Student: The target is a DUF3592 domain-containing protein from Sphingomonadales, possibly just one domain of it.

Target sequence: MMKLSKAWMPAFALAIGAVAAPAVAHHSFAMFDRSEEKTITGVVGKFAWTNPHVMIDMSVKDKQGNSARYRIESASVNILMREGWRVGAIKSGDRITVVYNPLKDGRRGGLLVKVRLADGTVLNG

Starting nanobody, numbered sequentially along the chain: DVQLVESGGGLVQPGGSLRLSCAASESIFSGSRMAWYRQGPGEQRELVAVIFYRGSTEYADSVKGRFTISRDNAKNMVYLLMSNLRPEDTAVYYCNRFSGGPWGQGTQVTVSS

The predicted pose of the binder on its target:
């Protein structure tokens, strides 16, 4: 079996004078209607203190008494800690009021603006 | 009727620097995540930088390492220090809450040799 030898390949001149369109990293903000704020009050099902986004799952009763599940996205753990949040600030079973920017596609949930806790404490997203 | 007032734009050569300022009403500013946006000719407005109330920041990839957002909560001011400017940074720059609201007139930045 002959040993393969690598020929020296000349560089191809690819001049990419790319006008880089600004790379909009996805789109996690593009899915939210940030021109609108909605407010819900309900009971926390899960408070997920994890990266890349802290998440609040909560149940809100509608006018017929049915529970509807909402999922609220926030910033990373590191950002929220620097902004004064603590793990355990919100617990399963807590009654909270959330202001959020809704999802454009109408699903229940959105991007956190702020949370009011039962004791009156306000956490800003 | 209080609004957002952007200033500090101008004409600068590639590699140059500018510092943008934004005066915001207290009702817009207090407790809010603030941001700089930009809109180039024929383009949609895009997010450039975000600053949280206590100073945490995030940047679009296209400006990381070149732009610095800052805020002065006592004065209700937001700033954008732009360094190593490139022609593609040419745009009208706007300040607002991250969650939006009424827009100011913006400030024009033009990077041209």

Tutor: Every structure and binding effect here is a computer prediction, not a measurement.

Student: The first round makes R33S and R54S in the binder. What is the net effect on binding?

Tutor: A large predicted loss. In the starting design, R33 in CDR1 hydrogen-bonds to the backbone of target G125, while R54 in CDR2 rests against target E83 and bonds to it through the backbone. The variant cannot be placed reliably, so its contacts are unknown. Serine may be too short for one of these jobs. The starting design remains the reference, our best so far.

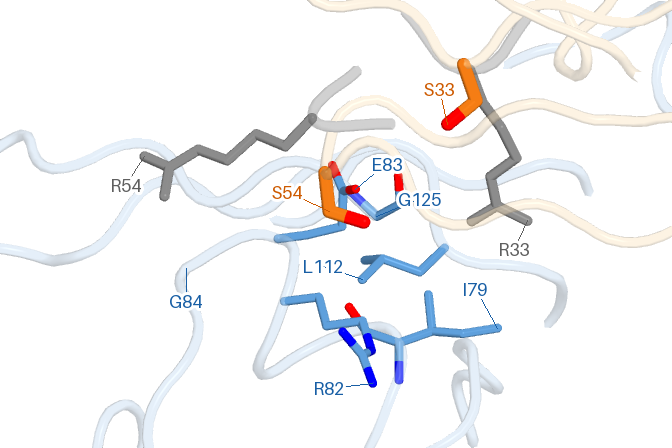
R33S and R54S on the earlier pose near target E83 and G125, with old side chains gray, new ones orange and target residues blue. Throughout, dashed lines are the polar contacts of just the one model drawn; only those that persist from model to model count as bonds in the text.

Student: Do Y53F and R54L, both in CDR2, improve the fit to the target?

Tutor: No, predicted binding is about the same. Both positions keep their backbone hydrogen bonds to target E83, and leucine lies against it as arginine did. The pose shifts, and binder S56 gains a hydrogen bond to target R82. Neither the tyrosine hydroxyl nor the arginine charge seems essential here, and the reference stays.

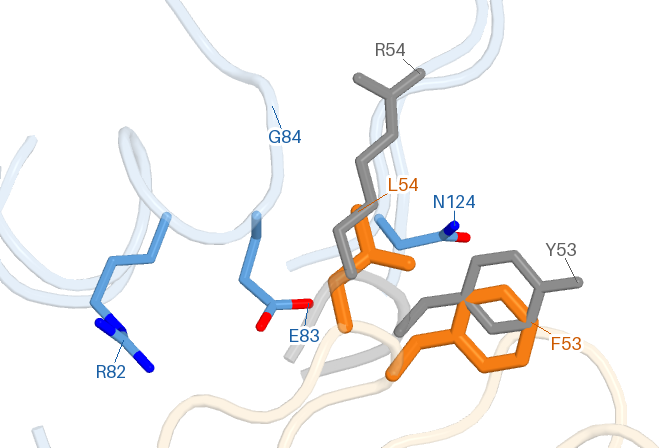
Y53F and R54L beside target R82, E83 and N124.

Student: Up, down or flat: binding after F52L and F98A?

Tutor: Sharply down, by prediction. F52 in CDR2 sits against target A75, I79, E83 and G125. F98 in CDR3 touches target F29, R34 and L111, and its backbone bonds to R34. With both rings gone, no dependable pose emerges. Smaller side chains probably leave gaps, though either edit could be responsible.

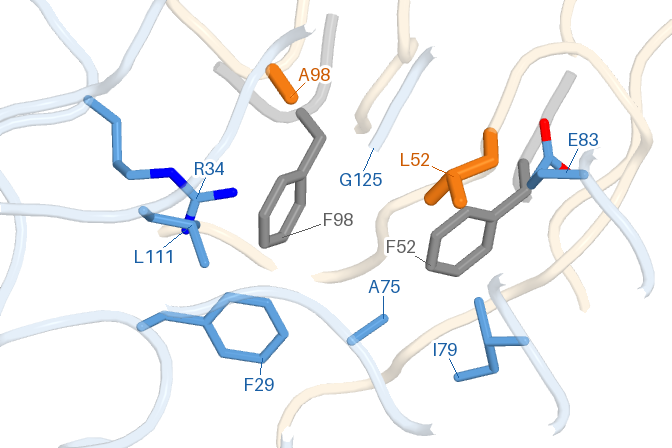
F52L and F98A with target F29, R34, A75, I79 and L111.

Student: Is the variant with F98Y and S99D a weaker or stronger partner?

Tutor: Much weaker, the model suggests, and its position on the target is uncertain. Binder S99 in CDR3 hydrogen-bonds to target E37, so aspartate could put like charges together. Tyrosine keeps the ring at 98 but brings a polar hydroxyl to a partly greasy patch. Both are plausible costs.

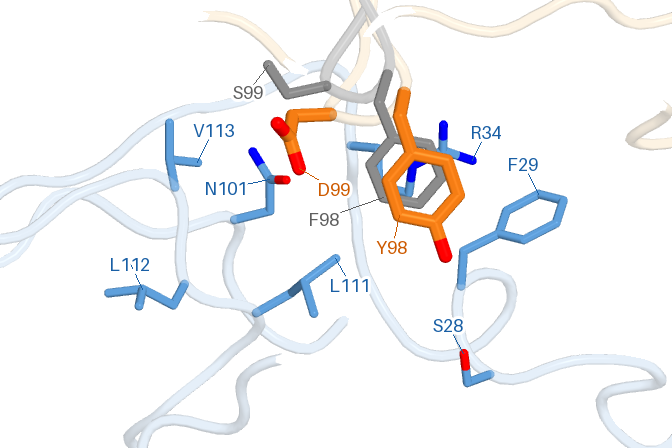
F98Y and S99D near target F29, R34, N101 and L111.

Student: Does the variant with Y53S and S56T bind less well than the reference?

Tutor: No, it is predicted to bind far better. Y53 bonded to target E83 only through its backbone, and serine adds a side-chain hydrogen bond to it. Threonine at 56 keeps serine's backbone and side-chain bonds to E83 and now also nestles against target I79 and E83. Short hydroxyl side chains suit a carboxylate, and the extra methyl plausibly fills space. The gain belongs to the pair, and both edits enter the reference.

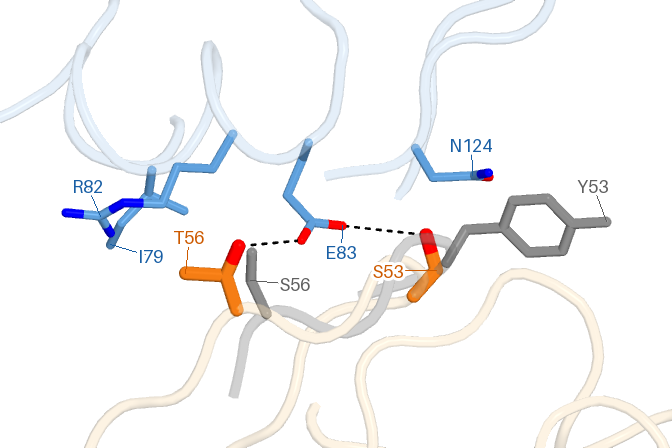
Y53S and S56T around target I79, R82 and E83.

Student: What do R97T and F98I do to binding overall?

Tutor: They bring a large computed loss. R97 in CDR3 forms a salt bridge with target E37, which neutral threonine cannot reproduce. F98, now resting on target F29 and R34, trades its flat ring for a branched chain. The model finds no convincing arrangement, so these explanations remain inferences.

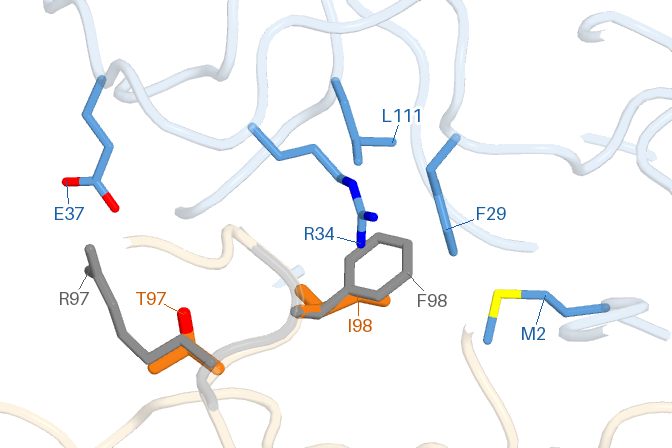
R97T and F98I near target F29, R34 and E37.

Student: Do Y59L and R97K make the interface more complementary?

Tutor: Yes, predicted binding improves. Lysine preserves the salt bridge to target E37, and binder G100 gains a backbone-to-backbone hydrogen bond with target R34. Perhaps lysine lets CDR3 settle differently. Position 59 in CDR2 has no lasting target contact before or after, so the contacts cannot tell us what leucine contributes. Both edits are carried forward.

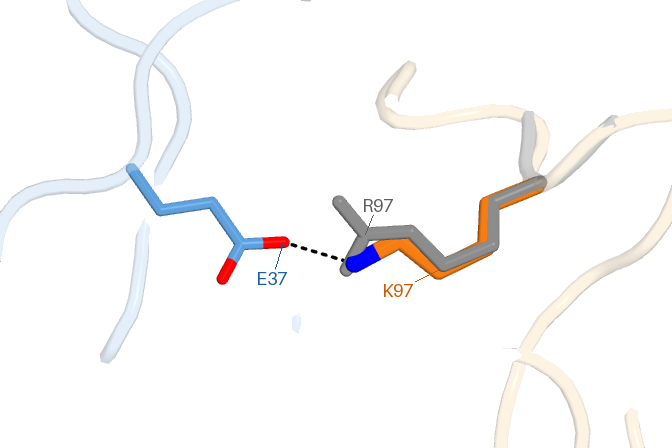
R97K beside target E37.

Student: With S53P and S99A, is binding up, down or flat?

Tutor: Far down in the prediction. Proline has neither a hydroxyl nor a backbone NH, and position 53 loses its bonds to target E83, touching target N124 instead. A99 leans on target R34 but gives up the bond to E37. The binder's framework Y37 also loses its hydrogen bond to target R34. Binder R33 regains its starting bond to target G125, which apparently cannot compensate.

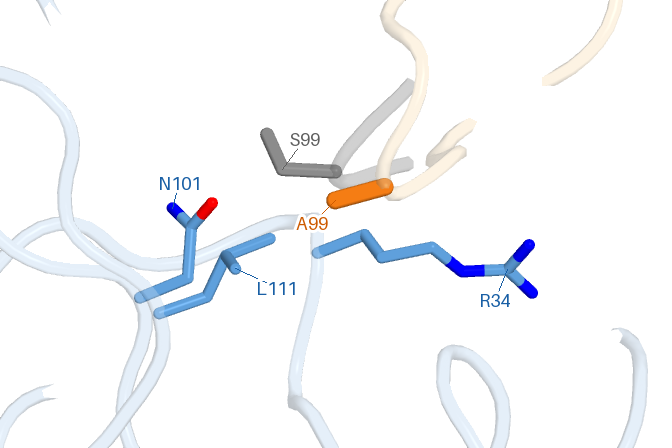
S99A near target R34, N101 and L111, with the old binder laid onto the new pose.

Student: Do S53D and G55R make a weaker or stronger partner?

Tutor: A far weaker one, it is predicted, with no trustworthy pose. Binder S53 and G55 both hydrogen-bond to target E83, glycine through its backbone. Aspartate may repel that glutamate. Arginine's charge looks suitable, but its bulk could disturb a turn that relies on glycine's flexibility.

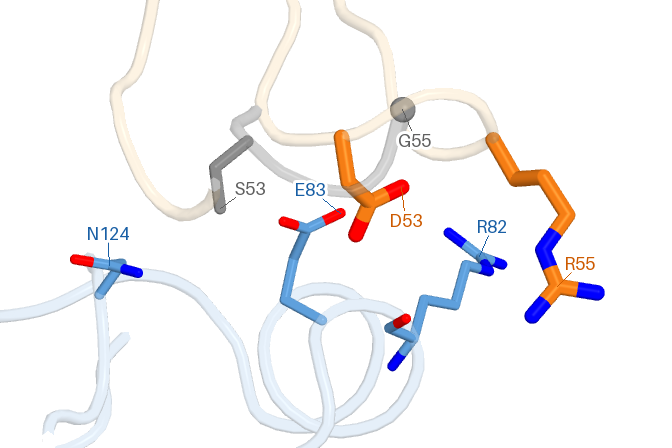
S53D and G55R on the earlier pose, near target R82, E83 and N124.

Student: Do S53E and T56A leave the binder holding less well than the reference?

Tutor: Yes, much less well in the model. Both positions keep their backbone bonds to target E83 but lose their side-chain bonds to it. E53 bonds to target N124 instead, and A56 touches target I79, R82 and E83. This suggests that backbone bonds and close contact cannot replace the hydroxyls, though the added negative charge may also hurt.

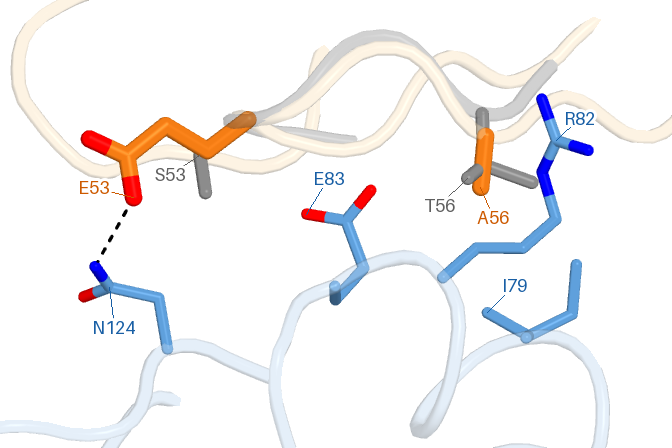
S53E and T56A among target I79, R82, E83 and N124.

Student: What is the net effect of G31L and F98L?

Tutor: A heavy predicted loss, leaving the binding mode unresolved. G31 in CDR1 only grazes target N124, and leucine there might crowd the interface or alter the loop. Leucine at 98 stays hydrophobic but lacks the flat face that phenylalanine offers target F29 and R34.

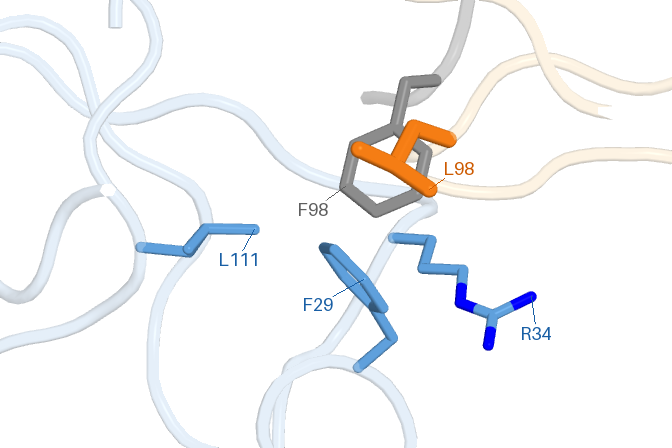
F98L beside target F29, R34 and L111.

Student: Is the fit any better with F52L and S99Y?

Tutor: No, computed binding is far worse, and the variant finds no clear seat. Leucine may cover less of the surface around target A75 and I79 than F52 does. Tyrosine still has a hydroxyl, but holds it much farther out than S99, perhaps too far to meet target E37.

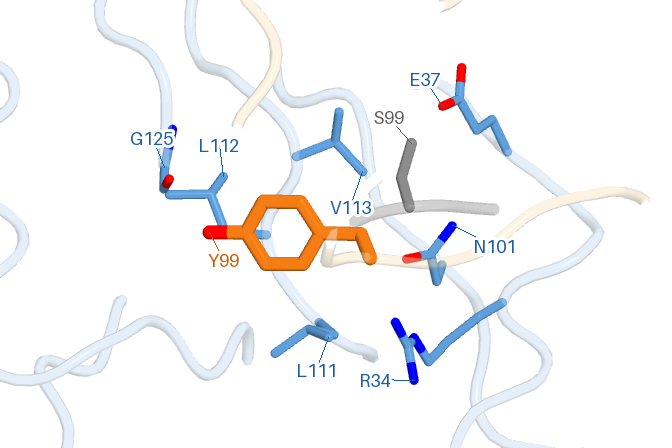
S99Y near target R34, E37, N101 and L111.

Student: Up, down or flat for F52R and S53Y?

Tutor: Down, the prediction says. R52 still lies along target I79 and E83 and hydrogen-bonds to the backbone of target G125, but the contact with A75 is gone. Y53 keeps only the backbone bond to E83, and binder S99 gains a bond to target N101. Arginine's long chain seems to imitate the ring in part. Since this also undoes an edit from an improving pair, R52 cannot take the blame alone.

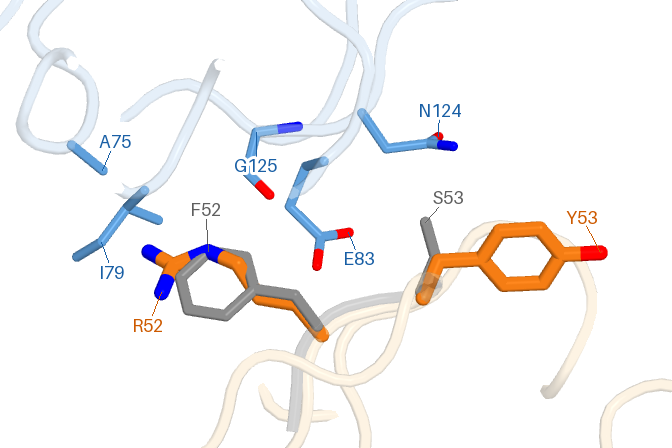
F52R and S53Y with target A75, I79, E83 and G125.

Student: Would T56S with F98Y be a weaker or stronger partner?

Tutor: Much weaker, as modelled, with no reliable pose. Serine removes the methyl from a residue that touches target I79 and E83, while tyrosine adds a hydroxyl to the ring by target F29 and R34. The starting design holds a pose with S56, so suspicion leans toward F98Y, without proof.

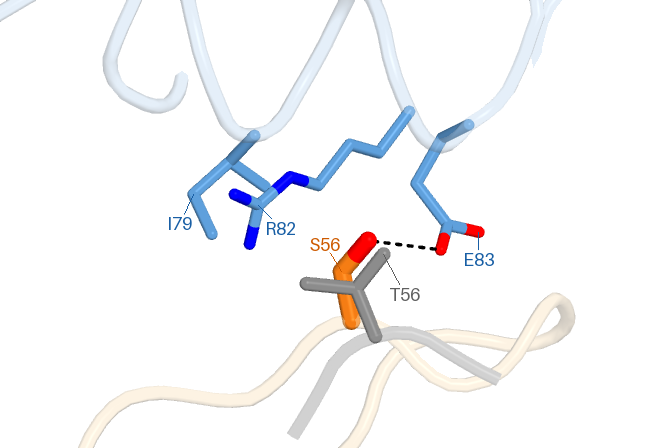
T56S beside target I79, R82 and E83.

Student: Does the variant with T56R and F98V bind less well than the reference?

Tutor: Yes, it is expected to bind far less well, and its placement is unclear. Arginine removes the hydroxyl that bonds to target E83 and adds a long, positive side chain near target R82. Valine is probably too small to cover target F29 and R34 as F98 does.

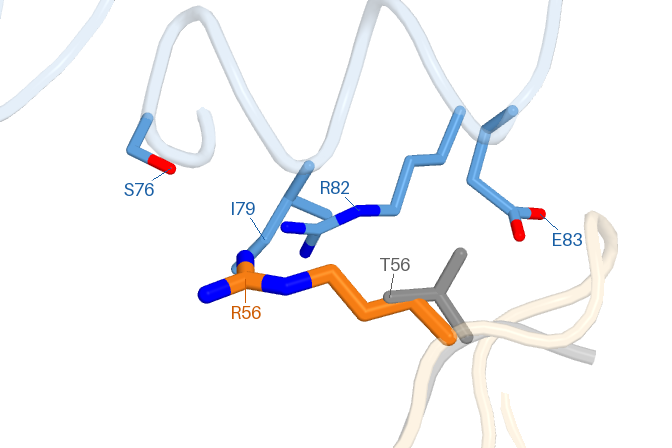
T56R on the earlier pose, near target I79, R82 and E83.

Student: On balance, what do S53A and F98P do?

Tutor: They cause a large predicted loss, with no settled complex. Alanine cannot make the side-chain bond from S53 to target E83. Proline removes the aromatic ring and constrains the backbone just where F98 hydrogen-bonds to target R34, so both contact loops may suffer.

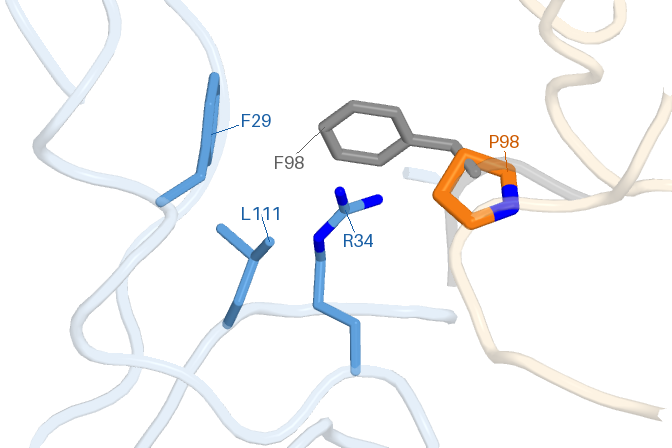
F98P on the earlier pose, beside target F29, R34 and L111.

Student: Do T56I and F98Y improve complementarity?

Tutor: No, predicted binding drops steeply, and the pose is too uncertain to read. Isoleucine is branched like threonine but has no hydroxyl for target E83. F98Y, at the contact with target F29 and R34, has now accompanied large losses with different partner edits, which suggests that even this small addition is unwelcome.

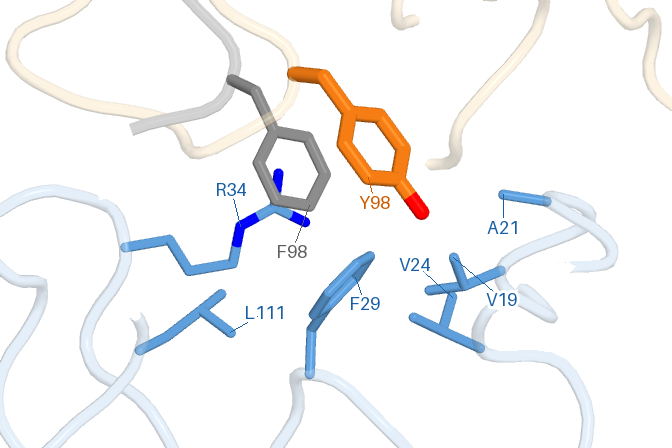
F98Y with target F29, R34 and L111.

Student: Which design comes out best overall?

Tutor: The one carrying Y53S, S56T, Y59L and R97K. It is predicted to bind far better than the start, with moderate confidence in its interface.

Final sequence: DVQLVESGGGLVQPGGSLRLSCAASESIFSGSRMAWYRQGPGEQRELVAVIFSRGTTELADSVKGRFTISRDNAKNMVYLLMSNLRPEDTAVYYCNKFSGGPWGQGTQVTVSS

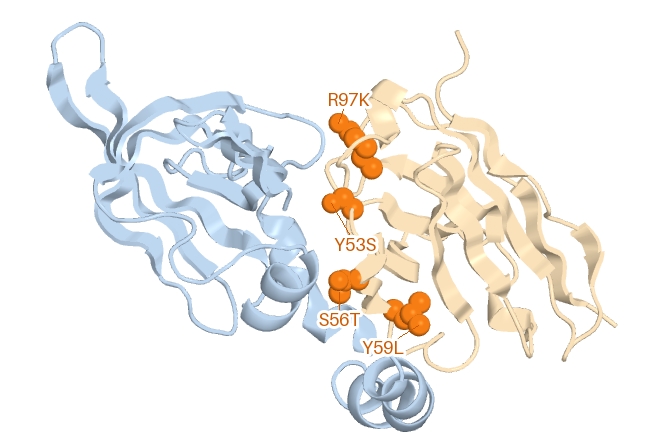
The final complex, with the target pale blue, the binder pale orange and side chains that differ from the start as orange spheres.

Student: So what does this target want from a binder?

Tutor: The predictions favor a grip in two places. At the target's helix bearing I79 and E83, the backbone of binder residues 53 to 56 bonds to E83, helped by small hydroxyl side chains, serine at 53 and threonine at 56. Phenylalanine at 52 covers the neighboring surface, binder E58 touches I79, and position 54 appears to accept leucine as well as arginine.

Around target F29, R34 and E37, they favor phenylalanine at 98, a positive side chain at 97, lysine in the best design, and serine at 99. Binder Y37 and the backbone at 98 and 100 hold target R34.

They argue against acidic residues at 53 or 99, proline at 53 or 98, bulk at 55, losing the hydroxyls that face E83, and replacing either phenylalanine. Every variant that changed F98 is predicted to bind far worse. Because all edits came in pairs, though, each single preference remains an inference.